User: The target is a colicin D immunity protein domain-containing protein from the Chryseobacterium group.

Target sequence: MNITRRELINICNRFLDDKISKEEIIHFATSVMFDDEDKYECEDEIVEEILAQWDNVHTQSKINTNSIKLLRNALLKMEL

Starting nanobody, numbered sequentially along the chain: QVQLVESGGGSVQAGGSLRLSCAASGYKLRRATIGWFRQAPGKEREGVAALNTRDGTTYYADSVKGRFTVSLDNAKNTVYLQMNSLKPEDTALYYCAATSRRYAPYDDPEEYSYWGQGTQVTVSA

Predicted complex (target, then binder):
Amino acid sequence: MNITRRELINICNRFLDDKISKEEIIHFATSVMFDDEDKYECEDEIVEEILAQWDNVHTQSKINTNSIKLLRNALLKMEL
Amino acid sequence: QVQLVESGGGSVQAGGSLRLSCAASGYKLRRATIGWFRQAPGKEREGVAALNTRDGTTYYADSVKGRFTVSLDNAKNTVYLQMNSLKPEDTALYYCAATSRRYAPYDDPEEYSYWGQGTQVTVSA
């Protein structure tokens, strides 16, 4: 599965709607970046950087409502 | 969840060689930067070398350039630190560390999320 900017927008929206937790976002990011079954592709360098920040213990504070809203809006502008 | 395990440490005379290994249990290192750090007693932890597993780019501290080589064996999911021409000042506890950040500096431990417990390297005169 290739993880695109649209998939990250979906994840951001689900977080903002309380459908997924911060811990689920972190787990997803770790699973993509350290995938042992080759389930995920991540070709977009911006997507890769976002996932790496979600996976990093020193930047996981950016998984909050205000920051995710700003990120989602920035990703939407790139897709338009 | 990502667990790093170092091995290959030991005692050696000056001028000798050792090869350290760093393996990840249950995860692949294909989208990672792997750093080697060391800490001697009473000193701060310092960066030694790094490998970007995505493209094979390597970085070395000036103190080890030409003596140490970092490499990846994709089939074994293992990063190696080959240490040649060892000096007494290389005596330290050696750690491997990992981050999924593409552009992590070799000399900044704050950029690395996952750490091993370390393996001791002792170089006698």

Reply: All the structures and outcomes discussed here are predictions from a structural model, plausible but untested by experiment.

User: What happens in the first trial, with R101S and E110S in the binder's CDR3?

Reply: Predicted binding is weaker. In the parent, R101 forms a salt bridge with the target's E49 and rests against its A52, while the backbone of the binder's E110 hydrogen-bonds to target H58. The variant has no reliable placement, so its contacts are unknown. Serine at 101 lacks arginine's charge and reach, which may contribute.

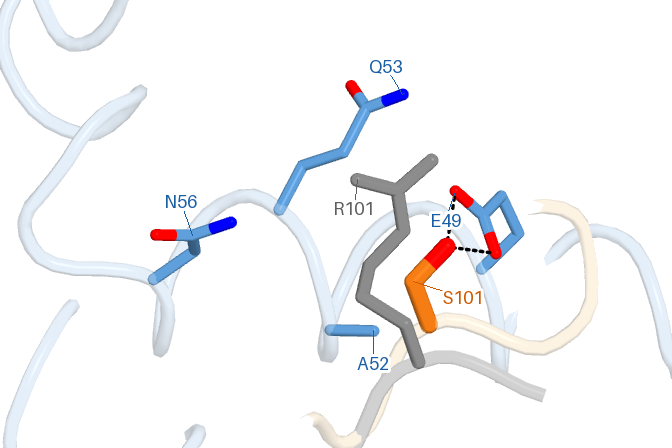
R101S near target E49, A52, Q53 and N56, with the old side chain gray, the new one orange and target residues blue. Each close-up shows one of several predicted models, with close polar atoms joined by dashes; a bond that most other predictions lack is treated as absent in the text.

User: What about R54K in CDR2, with T99V and R102K in CDR3?

Reply: Predicted affinity falls sharply. The parent's R54 and R102 both form salt bridges with target E48, and its T99 only grazes target F34 and N56. The lysines preserve charge but offer fewer hydrogen-bonding groups, and valine removes a hydroxyl. The model cannot settle on a complex, leaving it unclear which change matters.

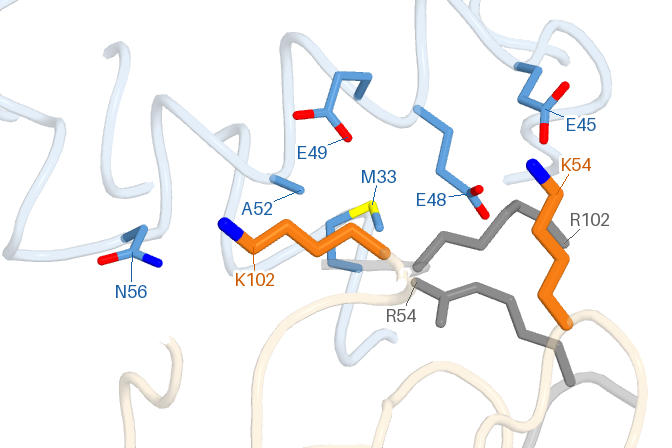
R54K and R102K, with the variant overlaid on the parent's pose, near target M33, E45, E48, E49, A52 and N56.

User: And G26S and Y27F in CDR1, with S100I in CDR3?

Reply: This is a much poorer predicted binder. In the parent, G26 brushes target D36 and Y27 lies against target F34. The binder's S100 nestles against the target's M33, F34 and A52 and hydrogen-bonds to its D55. Isoleucine is bulkier and has no hydroxyl for that bond, a possible cause, though no dependable pose emerges to check it.

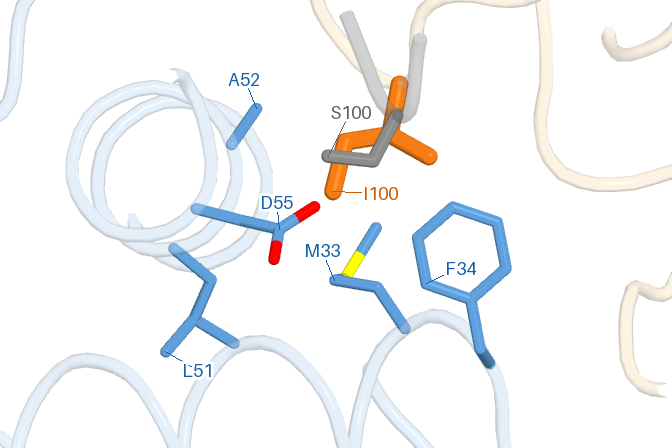
S100I among target M33, F34, L51, A52 and D55.

User: How do K28A in CDR1 and S100T in CDR3 fare?

Reply: Predicted binding is stronger, and this design becomes the parent. A28 gives up lysine's salt bridge with target D38 and its packing on target D35, but keeps the backbone hydrogen bond with target F34. T100 retains serine's contacts, including the bond to target D55, and its extra methyl may fill the space better.

Nearby, the binder's L29 now touches target F34, R101 reaches target Q53, and R30 trades a hydrogen bond to the backbone of target Y40 for one to that of D35. Neither substitution can be credited alone.

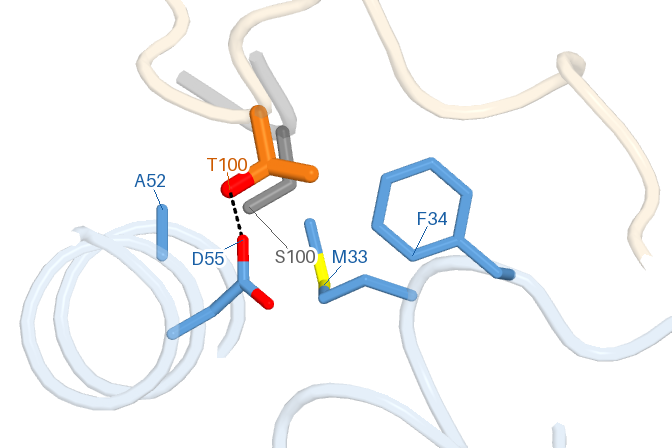
S100T beside target M33, F34, A52 and D55.

User: What does T100S do when paired with S113G, also in CDR3?

Reply: Predicted affinity falls. S100 makes the same contacts as threonine, but G113 loses serine's hydrogen bonds to target N56 and the backbone of V57, a plausible cost. The binder's R101 and R102 also stop packing on target E49 and E45, respectively, although its Y114 gains a bond to the backbone of target D55.

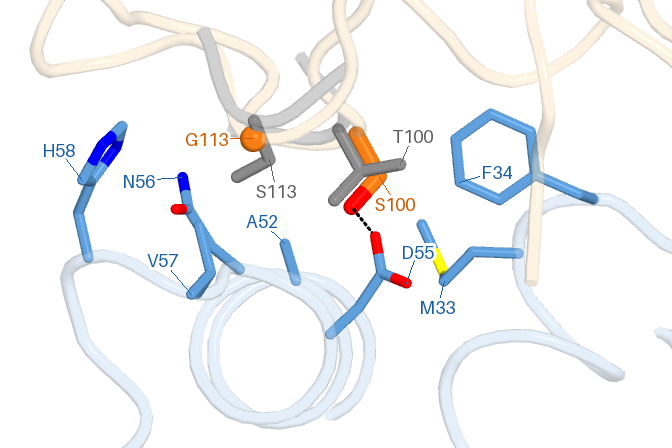
T100S and S113G with target M33, F34, A52, D55, N56, V57 and H58.

User: What comes of Y27N with R101F?

Reply: The pair makes a poorer predicted binder. N27 exchanges tyrosine's packing on target F34 for hydrogen bonds to target D35 and D36. The binder's A28 loses its backbone bond with that same F34, and L29 loses contact with it too, suggesting that CDR1 has shifted. F101 still lies against target A52, Q53 and N56 but cannot form the salt bridge with E49.

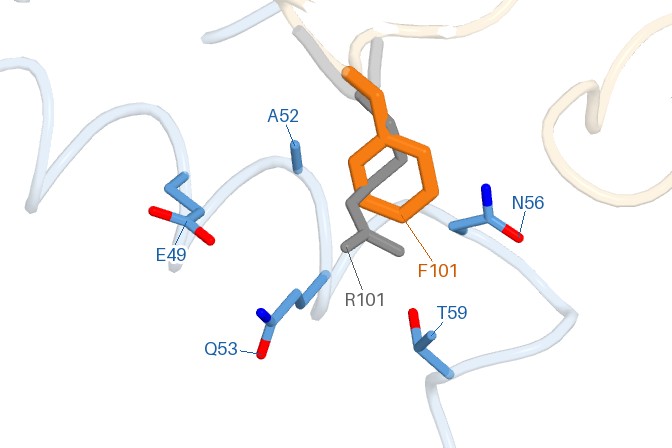
R101F near target E49, A52, Q53, N56 and T59.

User: Suppose the neighbors change together, as T99L and T100N?

Reply: Predicted binding is far weaker, and the binder's position becomes uncertain. The parent's T99 only skims target N56, whereas T100 sits against target M33, F34 and A52 and bonds to D55. Asparagine can hydrogen-bond, but its larger amide may suit this partly nonpolar site badly. Leucine's added bulk could also be responsible.

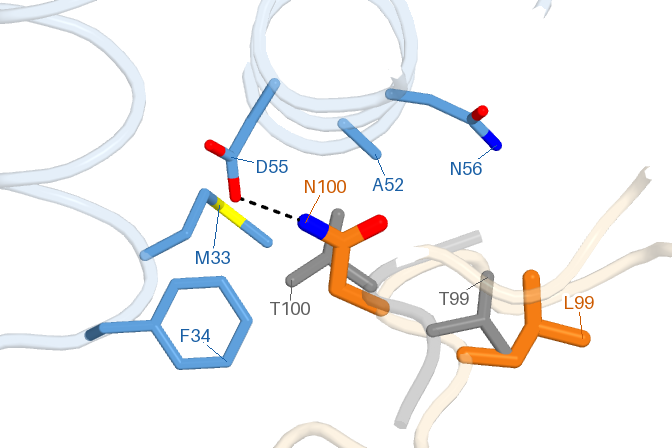
T99L and T100N near target M33, F34, A52, D55 and N56.

User: And R101I with Y114F, at the end of CDR3?

Reply: There is a large fall in predicted affinity. Isoleucine cannot reproduce R101's salt bridge with target E49. The parent's Y114 packs against target F34 and D55 and hydrogen-bonds to the latter, and phenylalanine keeps the ring without the hydroxyl. Either change could matter, and there is no trustworthy structure to separate them.

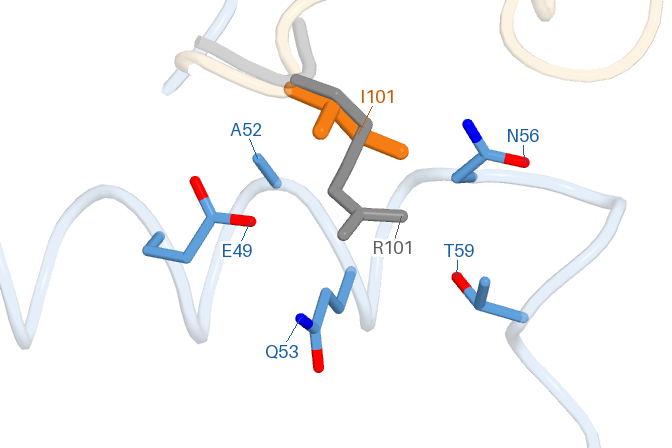
R101I near target E49, A52, Q53, N56 and T59.

User: What is the result of Y27G, R101L and R102K?

Reply: Together they give a better predicted binder, which becomes the parent. G27 keeps only a faint touch on target F34 and D36. L101 drops the salt bridge with target E49 but still covers A52, Q53 and N56, while K102 pairs with target E45 in place of E48. The binder's R31 gains packing on target E48 and loses its bond to target Y40, and the binder's Y103 loses one to target E45.

The gain cannot be assigned to one substitution, but it shows that the ring at 27 and the charge at 101 are dispensable in this combination.

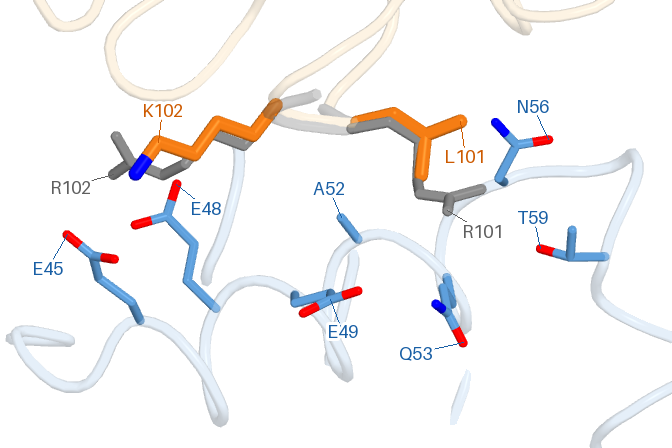
R101L and R102K with target E45, E48, E49, A52, Q53, N56 and T59.

User: How does CDR1 respond to G27N and A28H?

Reply: Predicted binding becomes much weaker. N27 packs against target F34, and H28 still touches target D36, but position 28 loses its backbone hydrogen bond with target F34. The binder's R31 also leaves target E48, and Y112 loses its backbone bond to target H58. A new salt bridge between the binder's R30 and target D35 apparently does not compensate.

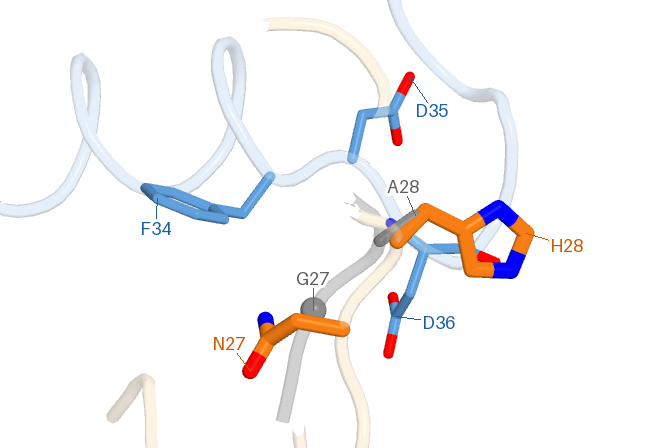
G27N and A28H beside target F34, D35 and D36.

User: What about R30N in CDR1 with L101V?

Reply: Predicted affinity falls. R30 has a salt bridge with target D38, whereas the neutral N30 merely brushes target D35. The shorter V101 keeps contact with target N56 but no longer reaches A52 or Q53. The binder's E111 also loses its backbone bond to target N56, so both loops seem to give up useful contacts.

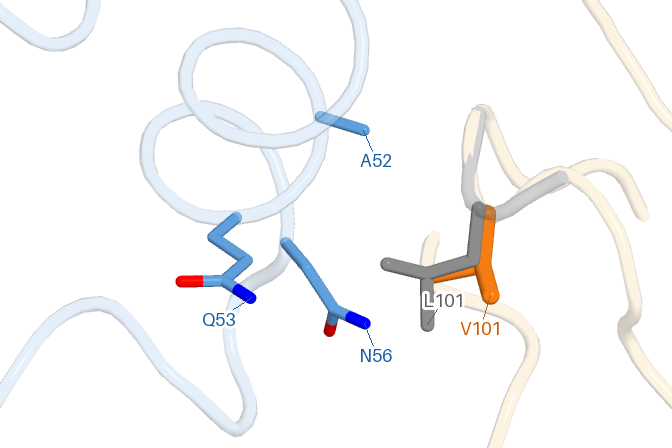
L101V beside target A52, Q53 and N56.

User: And if A28K and T100S come with T99N?

Reply: That is a poorer predicted binder. K28 regains the salt bridge with target D38, S100 keeps threonine's contacts, and N99 has no lasting contact with the target. The binder's R30 gains a salt bridge with target D35 and R31 a bond to the backbone of target Y40, but R31 stops packing on target E48 and L101 on target N56. The contacts do not clearly explain the decline, though extra salt bridges evidently guarantee nothing.

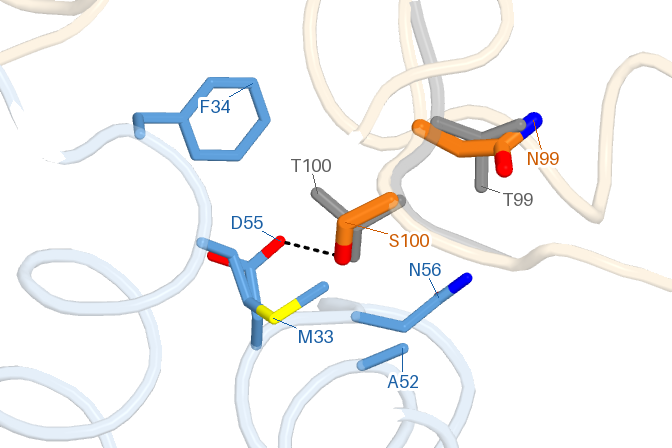
T99N and T100S near target M33, F34, A52, D55 and N56.

User: What do L29V in CDR1 and Y112H in CDR3 do?

Reply: Predicted binding is essentially unchanged, and the parent stays. V29 packs against target F34, which leucine only grazes. H112 keeps tyrosine's hydrogen bond to target H58, probably because that bond uses the binder's backbone.

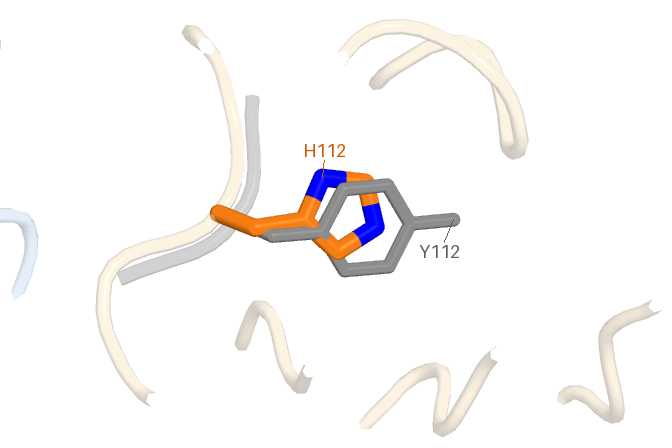
Y112H, with no target residue near enough to be drawn.

User: How about L101F with Y114Q?

Reply: Predicted affinity drops steeply, and the model finds no convincing arrangement. In the parent, L101 covers target A52, Q53 and N56, while Y114 contacts target F34 and D55. Phenylalanine at 101 was compatible with a pose earlier, so losing the aromatic ring at 114 is a reasonable suspect, though unproven.

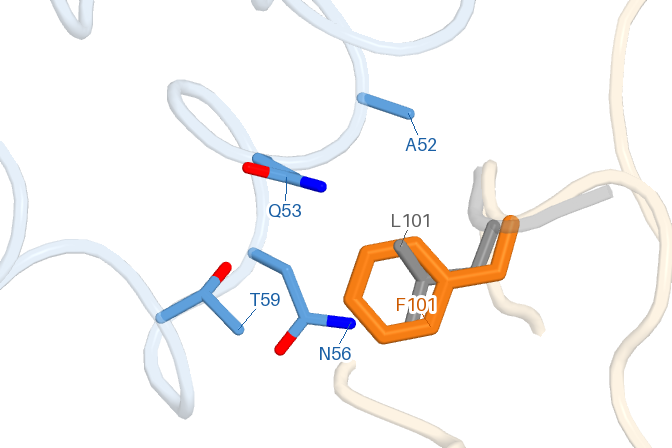
L101F near target A52, Q53, N56 and T59.

User: What happens with E110F and E111S in CDR3?

Reply: Predicted affinity rises, and both substitutions carry forward. F110 loses the backbone bond to target H58 and only brushes it. S111 keeps the backbone bond to target N56, against which the binder's S113 now packs as well. These small changes explain little. Removing two negative charges may instead ease repulsion from this acidic target.

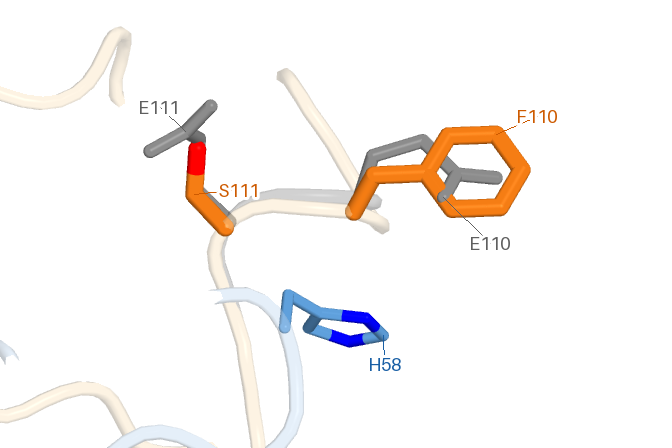
E110F and E111S near target H58.

User: And G27Y with S113K?

Reply: The result is a far poorer predicted binder, with no well-defined pose. The parent's G27 hardly meets the target, and tyrosine was accommodated there in earlier parents. S113 packs against target N56 and V57 and hydrogen-bonds to both, so a long lysine may be unable to fit in its place.

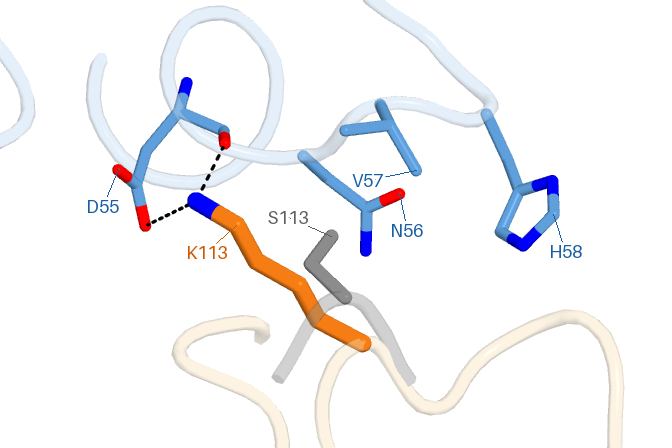
S113K among target D55, N56, V57 and H58.

User: What about A28T, T99L and S113Y?

Reply: Predicted binding is much weaker. In this parent, A28 bonds through its backbone to target F34, while T99 and S113 both hydrogen-bond to target N56. All three replacements are larger, and leucine has no hydroxyl. Crowding or lost bonds could be responsible, but the placement is too uncertain to tell.

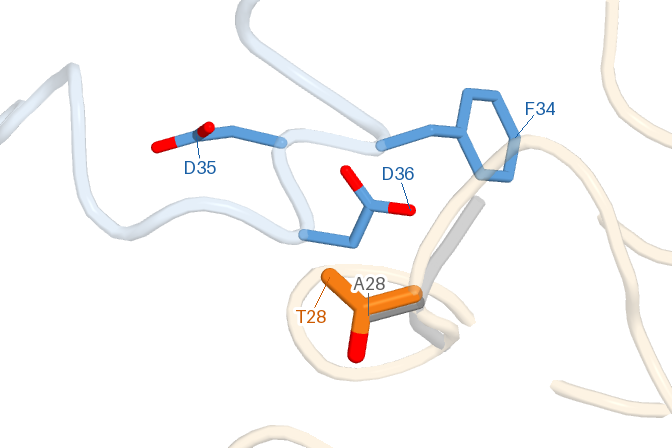
A28T beside target F34, D35 and D36.

User: Which design is best overall, and what does this target want from a binder?

Reply: The best carries Y27G, K28A, S100T, R101L, R102K, E110F and E111S. It is a far better predicted binder than the start, with a confidently modelled interface.

Final sequence: QVQLVESGGGSVQAGGSLRLSCAASGGALRRATIGWFRQAPGKEREGVAALNTRDGTTYYADSVKGRFTVSLDNAKNTVYLQMNSLKPEDTALYYCAATTLKYAPYDDPFSYSYWGQGTQVTVSA

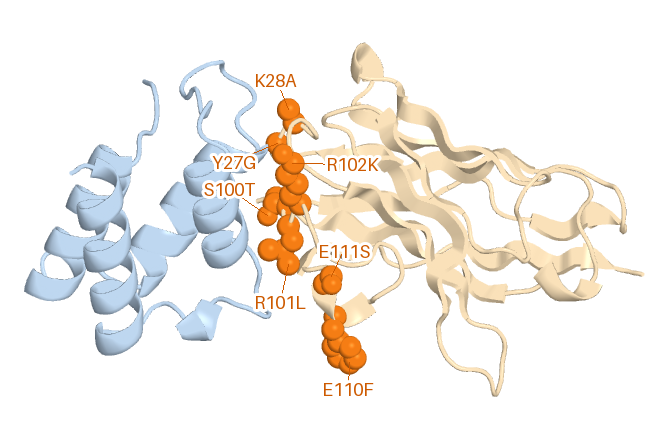
The final complex, with the target pale blue, the binder pale orange and side chains that differ from the start as orange spheres.

The predictions favor a binder that surrounds the target's F34, here with framework V2, the backbone of A28, T100 and Y114. The binder's 100 suits a small hydroxyl side chain, preferably threonine, and its 114 suits tyrosine, both bonding to target D55. The binder's T99 and S113 offer compact hydroxyls to target N56, and leucine at 101 covers target A52, Q53 and N56. Backbone bonds from the binder's 111 and 112 tolerate the side-chain changes tried.

Positive residues are favored facing the target's acids: the binder's R30 at D38, R54 at E48 and K102 at E45, with R31 packing on target M33 and E48. Neutral residues are preferred at the binder's 110 and 111, and small ones at 27 and 28.

The predictions argue against bulk at the binder's 99, 100 and 113, against removing the hydroxyl at 113 or the tyrosine at 114, and against CDR1 changes that break the backbone bond to target F34. Every trial combines substitutions, so each of these single-position preferences remains an inference.